A methionine, set in a strand between a lysine and a glutamine, lay in the midst of the site on the target, the MoaF-related domain-containing protein from Apibacter. The binder was a nanobody, numbered sequentially along its chain like the target. All structures and changes in binding described here came from computation, not experiment.

Target: MMTNNKFPYSGQIFLLTMDNGLKVTNNYLADGINLEVEFISGELKGVKMQMPYTWKEISKNCFLISWQENDKSTVVHYDDFNQNKSHAFYTTMKGEFYKMEGIIEKYQ

Starting nanobody: EVQLVESGGGQVETGGSLRLSCQASGSTSDIYFTAWFRQRPGKEREFVATIFFINDYITYGSSVKGRFTISRDNAKSTVYLQMNSLKPEDTAVYYCYAKYSGGYSWGQGTQVTVSS

A model of the two together, with the target as the first chain:
């Protein structure tokens, strides 16, 4: 595989609105290594979390993006930036498994 | 399960300082992060500050950044909120929150009143 220095949307912020009511921004930081998630709604509105992520382009502008949160929860996204659709798979610390989907839009 | 007890609230004049404490008990080694929230009169509860225990990553709400400092003392299982340059709009009930393996907990809150 050729060198893969930065996620193509590094330096940009996206709003995710998921079918379970979750609304967050994903800020892919300019360093190309970390993302910052901010809760836009709900009980934790205003809380920000930063963690490193991994990514792989599966087809043009469609990505698998994954990260582990501080509580060891695992998040995997399939994000289609052509159709503005996000699919997310979330495994909690209790082993619960959630599948959700929603809309991904540029925030700024 | 983790239980949280806030302390350090009270009355103070504008420009003054207070330090809030949030002491945790129970399964405290399981805590991933602790946060402070506040509820001002007639307003929704709002985020104040977070500290993540694995790497001490800290974030602040925009209205308090530069004036408030969150910190922790692992030996005492306590998280602090140092509040400097207090303003009347900082008057609120301040709540401690902890997220841990198996769930989350809220404290019962401590009142902070900043007079003109």
């Amino acid at each position: 595989m050729m060198t893969n220095n930065k996620f193509p949307y590094s330096g940009q912020i996206f709003l995710l609105t998921m079918d379970n009511g979750l609304k967050v921004t994903n800020n892919y930081l300019a360093d190309g290594i970390n993302l910052e998630v901010e809760f836009i709604s709900g009980e934790l509105k205003g809380v920000k979390m930063q963690m490193p992520y991994t990514w792989k382009e599966i087809s043009k502008n469609c990505f698998l993006i994954s990260w582990q949160e501080n509580d060891k929860s695992t998040v995997v996204h399939y994000d289609d930036f052509n159709q503005n659709k996000s699919h997310a798979f979330y495994t909690t610390m209790k082993g619960e498994f959630y599948k959700m989907e929603g809309i991904i839009e540029k925030y700024q | 399960e983790v239980q949280l007890v806030e302390s350090g609230g009270g009355q103070v004049e504008t420009g003054g300082s207070l330090r809030l404490s949030c002491q945790a008990s129970g399964s405290t080694s399981d805590i991933y992060f602790t946060a402070w929230f506040r509820q001002r009169p007639g307003k929704e509860r709002e985020f104040v500050a977070t500290i993540f225990f694995i790497n001490d990553y800290i974030t602040y709400g925009s209205s308090v950044k530069g004036r408030f400092t969150i910190s922790r003392d692992n030996a005492k299982s306590t998280v602090y909120l140092q509040m400097n340059s207090l303003k009347p709009e900082d008057t609120a009930v301040y709540y401690c929150y902890a997220k841990y393996s198996g769930g989350y907990s809220w404290g019962q809150g401590t009142q902070v009143t900043v007079s003109s």

At the outset, binder CDR2 lay against target K48, M49, Q50 and N70, while framework F37 and F47 covered the stretch around target L44 and V47. CDR1 and CDR3 reached target loops at D71 and K94. Each mutant was compared with the parent, the best design up to that point.

F52R+N55V, both in CDR2, produced a predicted loss. Binder F52 had rested on target M49 and N70, whereas N55 only grazed N70. The mutant could not be placed reliably, but a charged arginine was plausibly a poor substitute for a ring against methionine.

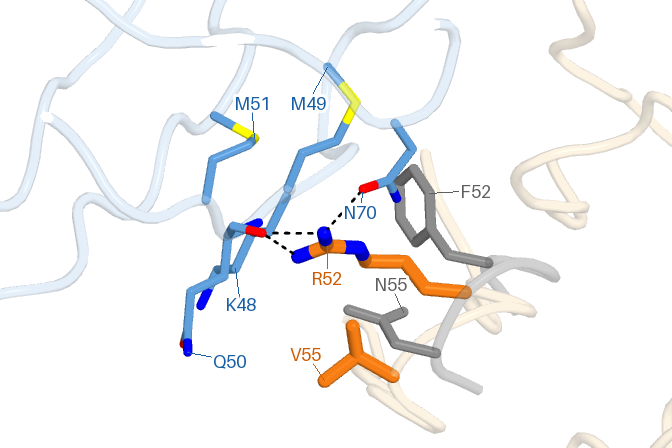
F52R+N55V near target M49 and N70, with old side chains gray, new ones orange and target residues blue. The close-ups each come from a single predicted structure, whose polar contacts are dashed; the text goes by what most predictions agree on, which may be fewer bonds.

With I54L+Y57H+Y104I, predicted affinity decreased. In CDR2, I54 had lain against target N70, and Y57 had hydrogen-bonded to target E36 while covering M49 and Q50. Binder Y104, in CDR3, had no stable contact. The shorter histidine may have fallen short of the glutamate, although no dependable complex emerged.

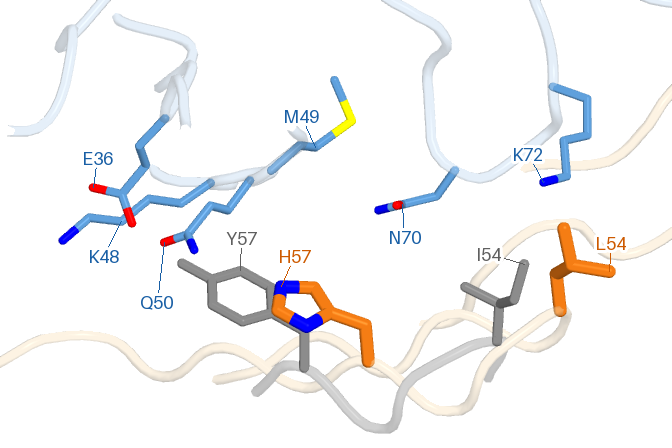
Y57H+I54L beside target E36, M49, Q50 and N70.

The CDR2 pair T50V+T59D gave a predicted loss. Binder T50 had brushed target V47, and T59 had packed against target K48. An aspartate might have paired with that lysine, but the binding mode became uncertain, and the old contacts did not explain why.

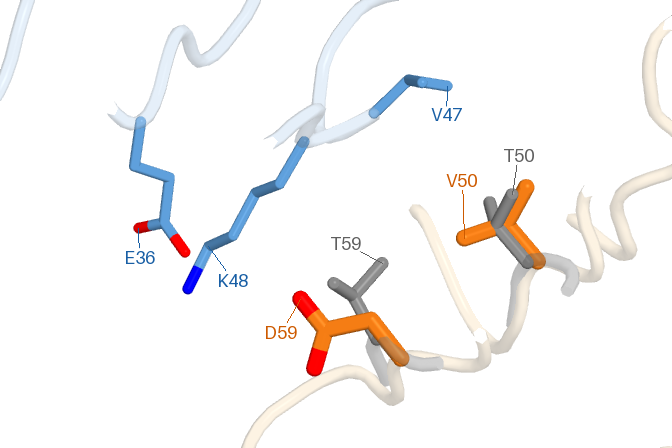
T59D+T50V with target E36, V47 and K48.

Y32F+Y57L lowered predicted affinity and left the geometry unresolved. Binder Y32, in CDR1, had packed on target N70, D71 and M93 and hydrogen-bonded to the D71 backbone. Both edits removed a hydroxyl, so neither that bond nor the one from Y57 to target E36 was available to the new side chains.

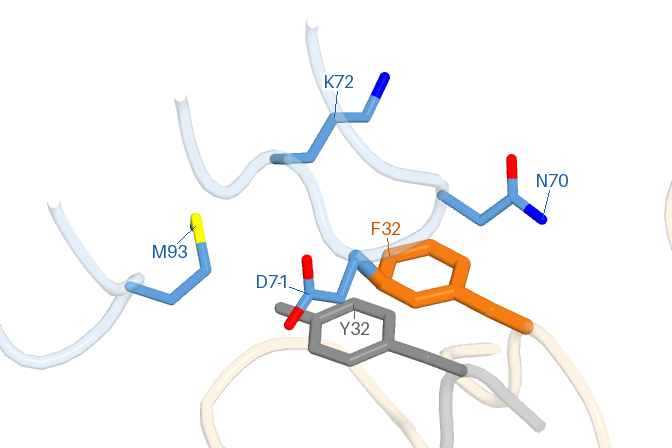
Y32F next to target N70, D71 and M93.

For Y57L+T59G, the result was a predicted loss. Leucine could offer target E36 no hydrogen bond, and glycine had no side chain to lay against target K48. Either may have loosened CDR2 from the strand, though the complex was too uncertain to show it.

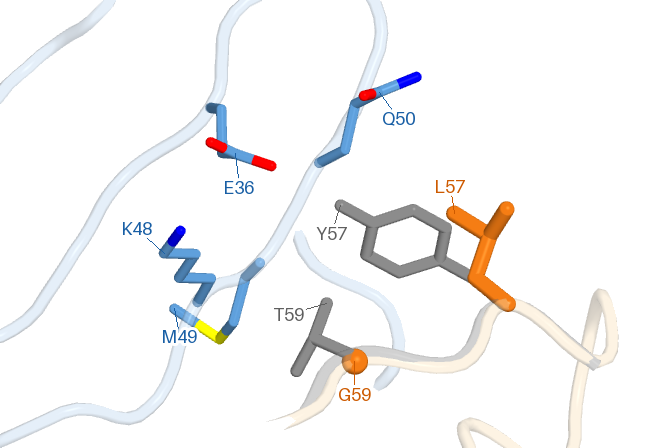
Y57L+T59G laid onto the parent's pose, near target E36, K48, M49 and Q50.

Y32S+Y57F decreased predicted affinity. Phenylalanine kept the ring that had covered target M49 and Q50 but lacked the hydroxyl for E36, while serine gave up the bulk beside target N70 and D71. No trustworthy pose was found, and the two effects could not be separated.

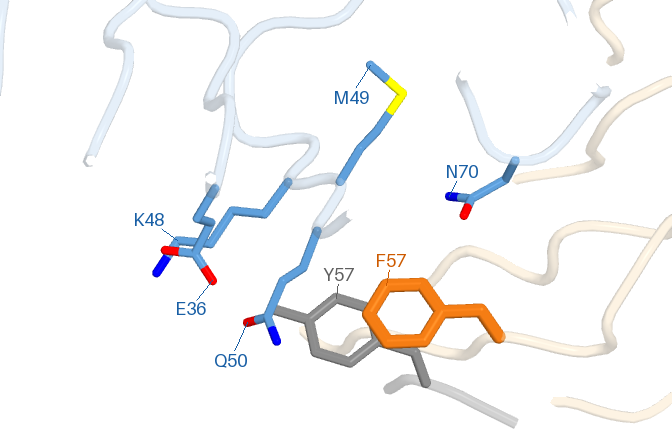
Y57F with target E36, M49 and Q50.

In CDR3, Y97K+G102H led to a predicted loss, again without a settled placement. Binder Y97 had packed on target L44, an unpromising neighbor for a charge. G102 had bonded to target K94 through its backbone, an approach that a histidine side chain could have crowded.

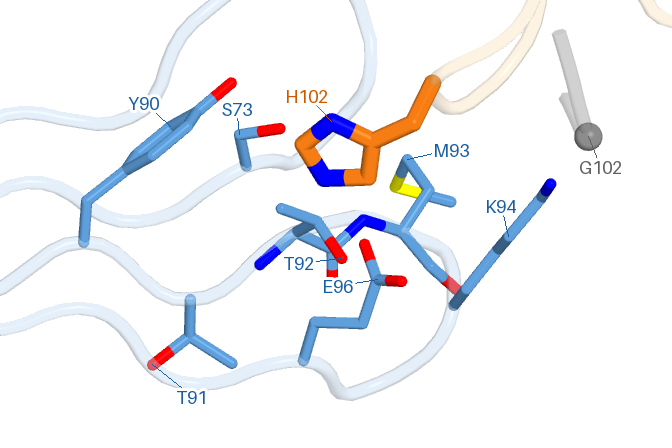
G102H laid onto the parent's pose, near target T92, K94 and E96.

Y32S+F52W+Y97I brought a predicted gain and became the parent. The larger ring of W52 retained target M49 and N70 and also reached E69, whereas the smaller S32 only skimmed target N70 and D71, and I97 scarcely met target L44. The nanobody shifted: its I31 backbone bonded to target N70, F33 met target V47, and Y57 extended to target K48. Trimming two tyrosines may have let the tryptophan settle, but no edit was tested alone.

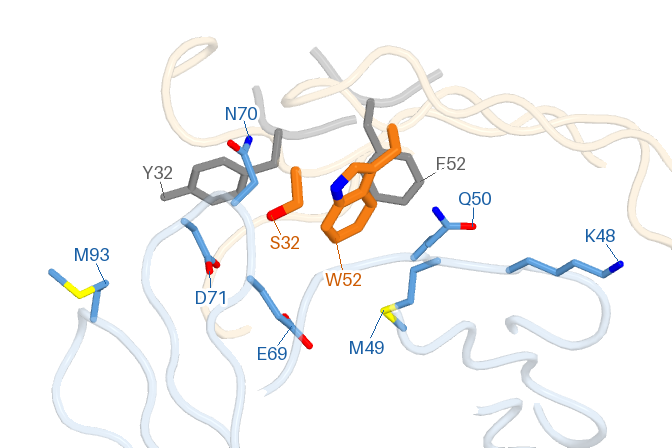
F52W+Y32S among target M49, E69, N70 and D71.

On this new background, S32H+Y57D caused a predicted loss, with no reliable pose. Histidine restored bulk beside target N70 and D71. Aspartate removed the ring lying along target K48, M49 and Q50, and put a negative charge where a hydrogen-bond donor had faced target E36, probably an unfavorable exchange.

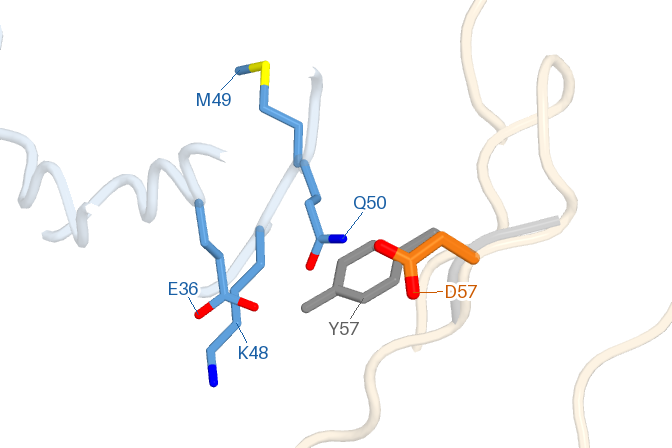
Y57D laid onto the parent's pose, near target E36, K48, M49 and Q50.

S32N+F53R left predicted affinity essentially unchanged, and the parent was kept. N32 packed on and hydrogen-bonded to target D71, while R53, in CDR2, lost the phenylalanine's light touch on target N70. Binder D30 gained a salt bridge to target K94, K99 met target L44, and I54 moved from target N70 to D71. These additions were apparently offset, as the I31 bond to target N70 and the Y57 contact with target K48 disappeared.

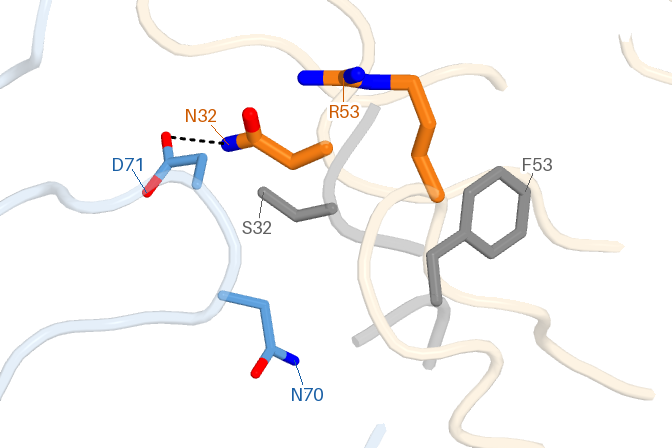
S32N+F53R beside target N70 and D71.

F33T+S101T+Y104F resulted in a large predicted loss. Binder F33, in CDR1, had covered target V47, and S101, in CDR3, had hydrogen-bonded to target D71 and the M93 backbone. Y104 had only grazed target E43. Losing a ring over the valine or adding a branch at 101 could each have contributed, but the mutant had no credible pose.

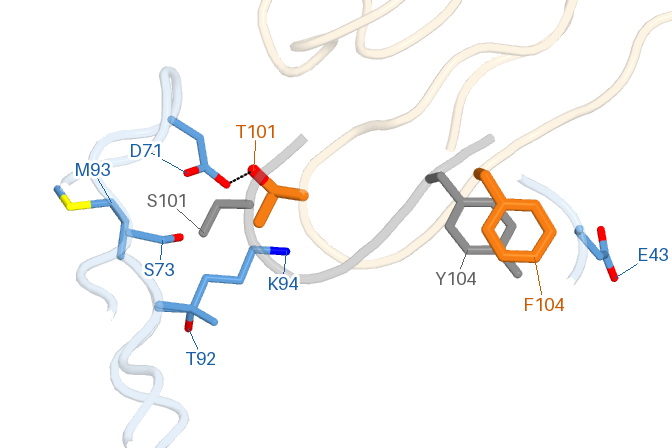
S101T+Y104F with target E43, D71 and M93.

With Y57G+T59N+Y100V, predicted affinity fell steeply and the complex was poorly defined. Glycine erased the side chain that had linked target E36 with K48, M49 and Q50, and asparagine replaced the threonine resting on K48. These seemed likelier causes than the CDR3 edit, since Y100 had hardly contacted target D71.

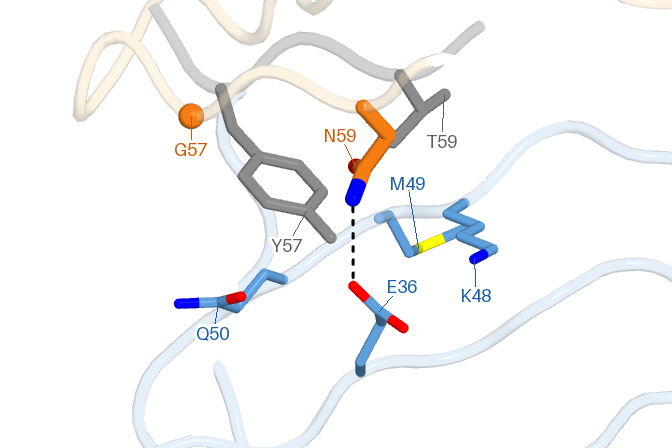
Y57G+T59N with target E36, K48, M49 and Q50.

The CDR1 edits S32A+F33Y yielded a predicted loss. A32 packed on target D71, and Y33 stayed on target V47 with no new bond for its hydroxyl. The cost may have arisen elsewhere, since binder I31 lost its backbone bond to target N70 and Y57 left target K48, though S32N+F53R had tolerated the same losses.

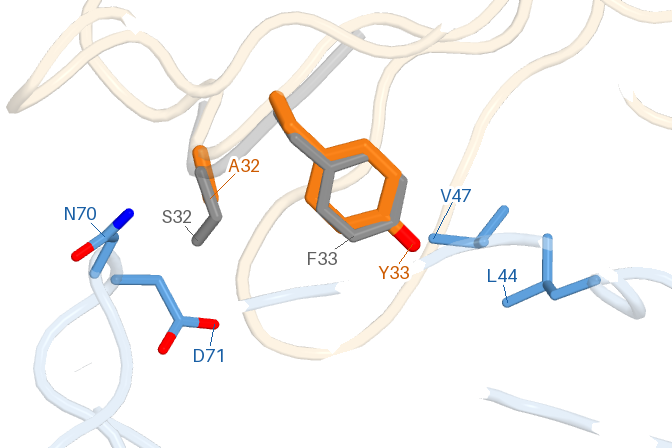
F33Y+S32A near target L44, V47, N70 and D71.

Y57M+K99R+G102M reduced predicted affinity. Methionine at 57 could not reproduce the tyrosine's bond to target E36. The other edits enlarged CDR3 residues that had lain lightly against the target, K99 at Y90 and G102 at T92 and E96. Crowding was possible, but there was no firm pose to confirm it.

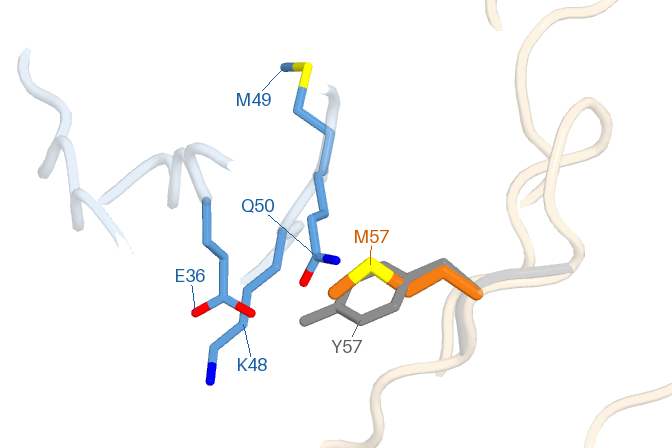
Y57M laid onto the parent's pose, near target E36, K48, M49 and Q50.

S32L+Y57D gave a predicted loss and an indeterminate binding mode. Leucine put a hydrophobic group beside the polar target N70 and D71. The result matched that of S32H+Y57D, consistent with a penalty for the shared aspartate near target E36, although both mutants also enlarged residue 32.

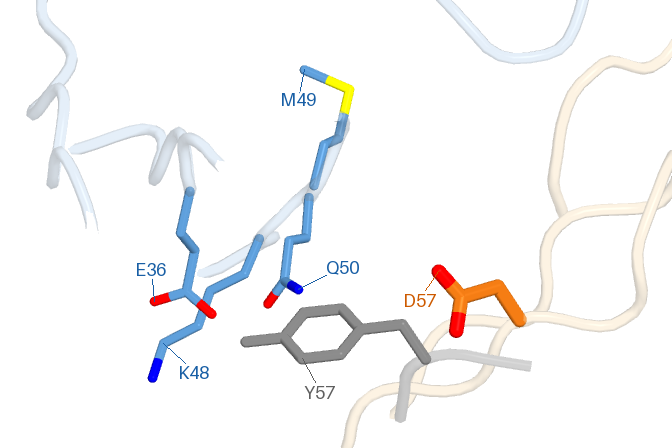
Y57D beside target E36, K48, M49 and Q50.

After Y57H+S101A, predicted affinity was lower. Neither new residue held a lasting contact: H57 gave up target E36 and the K48 to Q50 stretch, and A101 lost the serine's bonds to target D71 and M93. CDR2 and CDR3 thus appeared to lose their footing together.

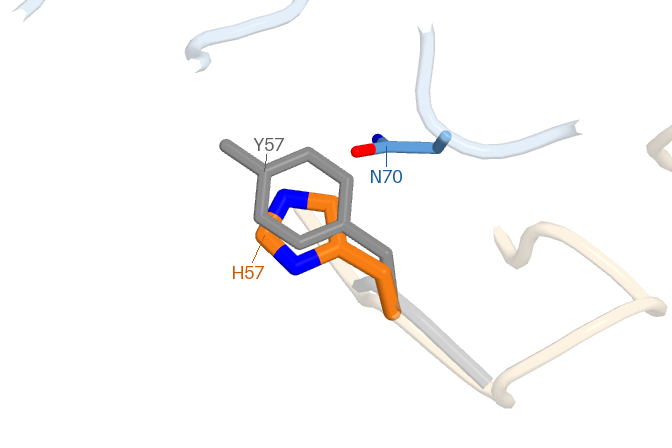
Y57H near target N70, with the parent laid onto the mutant's pose.

F53I+Y104S made little predicted difference and was not carried forward. S104 hydrogen-bonded to target E43, while I53 lost the marginal contact with target N70. Binder S32, K99 and S101 gained packing on target D71, L44 and K94, respectively, but I31 lost its bond to target N70 and Y57 parted from target K48. The changes seemed to cancel.

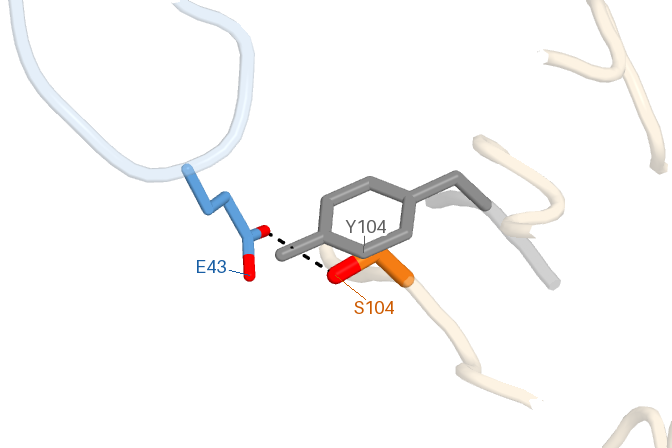
Y104S next to target E43.

I54L+S101G produced a large predicted gain and replaced the parent. L54 kept target N70 and added M51, a good match for a leucine. G101 exchanged the serine's bonds to target D71 and M93 for a backbone bond to target Y90, perhaps because glycine let CDR3 bend or approach more closely. Binder F33 now reached target M49 and Y57 packed against target E36, although binder D30 came near the like-charged target D71. Neither edit was isolated, and I54L had earlier belonged to a predicted loss alongside Y57H+Y104I.

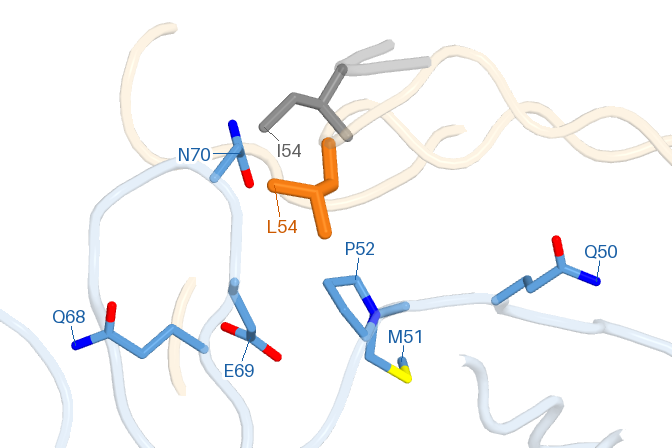
I54L among target Q50, M51, E69 and N70.

G101L+Y104K sharply decreased predicted affinity. L101 packed on target T92 and K94 but lost the backbone bond to Y90. K104 formed a salt bridge with target E43, replacing the tyrosine's hydrogen bond and packing there. In CDR2, W52 gained target N70 but lost a bond to the target Q50 backbone, and L54 left target M51. Even with D30 no longer near target D71, the better charge pairing did not compensate, suggesting that the edits had unseated the nanobody.

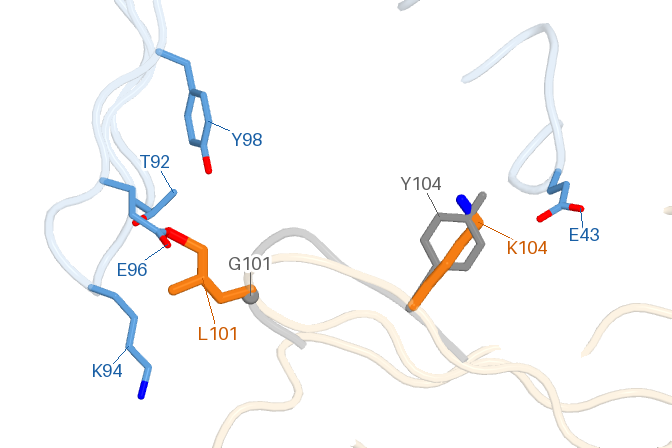
G101L+Y104K near target E43, T92 and K94, with the parent laid onto the mutant's pose.

The best design overall carried Y32S+F52W+I54L+Y97I+S101G. It showed a large predicted gain over the start and a confidently modelled interface.

Final nanobody: EVQLVESGGGQVETGGSLRLSCQASGSTSDISFTAWFRQRPGKEREFVATIWFLNDYITYGSSVKGRFTISRDNAKSTVYLQMNSLKPEDTAVYYCIAKYGGGYSWGQGTQVTVSS

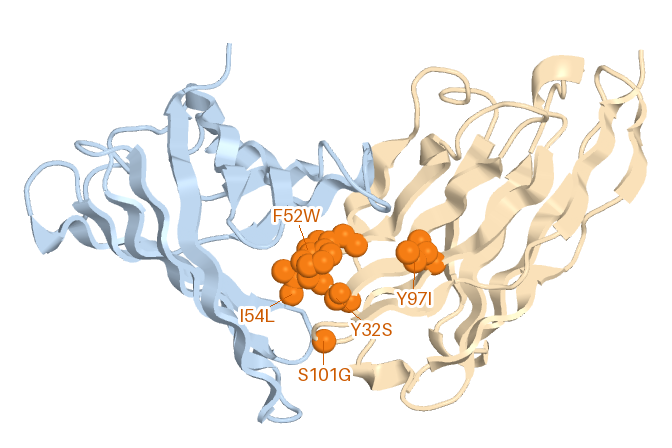
The whole final complex, with the target pale blue, the binder pale orange and side chains differing from the start as orange spheres.

The predictions favored broad hydrophobic cover of target L44, V47, M49 and M51, supplied by binder F33, F37, F47 and I97 together with tryptophan at 52 and leucine at 54. They also favored tyrosine at binder 57, whose ring lay on target M49 and Q50 while its hydroxyl reached E36. Every mutant that replaced it gave a predicted loss, though always alongside other edits. Beside it, binder T59 rested on target K48, and W52 and N55 bonded to the target Q50 backbone.

At the polar edge, the favored design had glycines at binder 101 and 102, with backbone bonds to target Y90 and E96. Binder K99 paired with target E69 and bonded to Y90, Y104 bonded to target E43, and the I31 backbone bonded to target N70. Serine or asparagine suited binder 32 in the shifted pose, and 53 tolerated varied side chains. The predictions argued against replacing Y57, removing the rings at 33 or 52, adding bulk at 101 or 102, and pursuing a new salt bridge at the expense of packing on the target's methionine-bearing strand.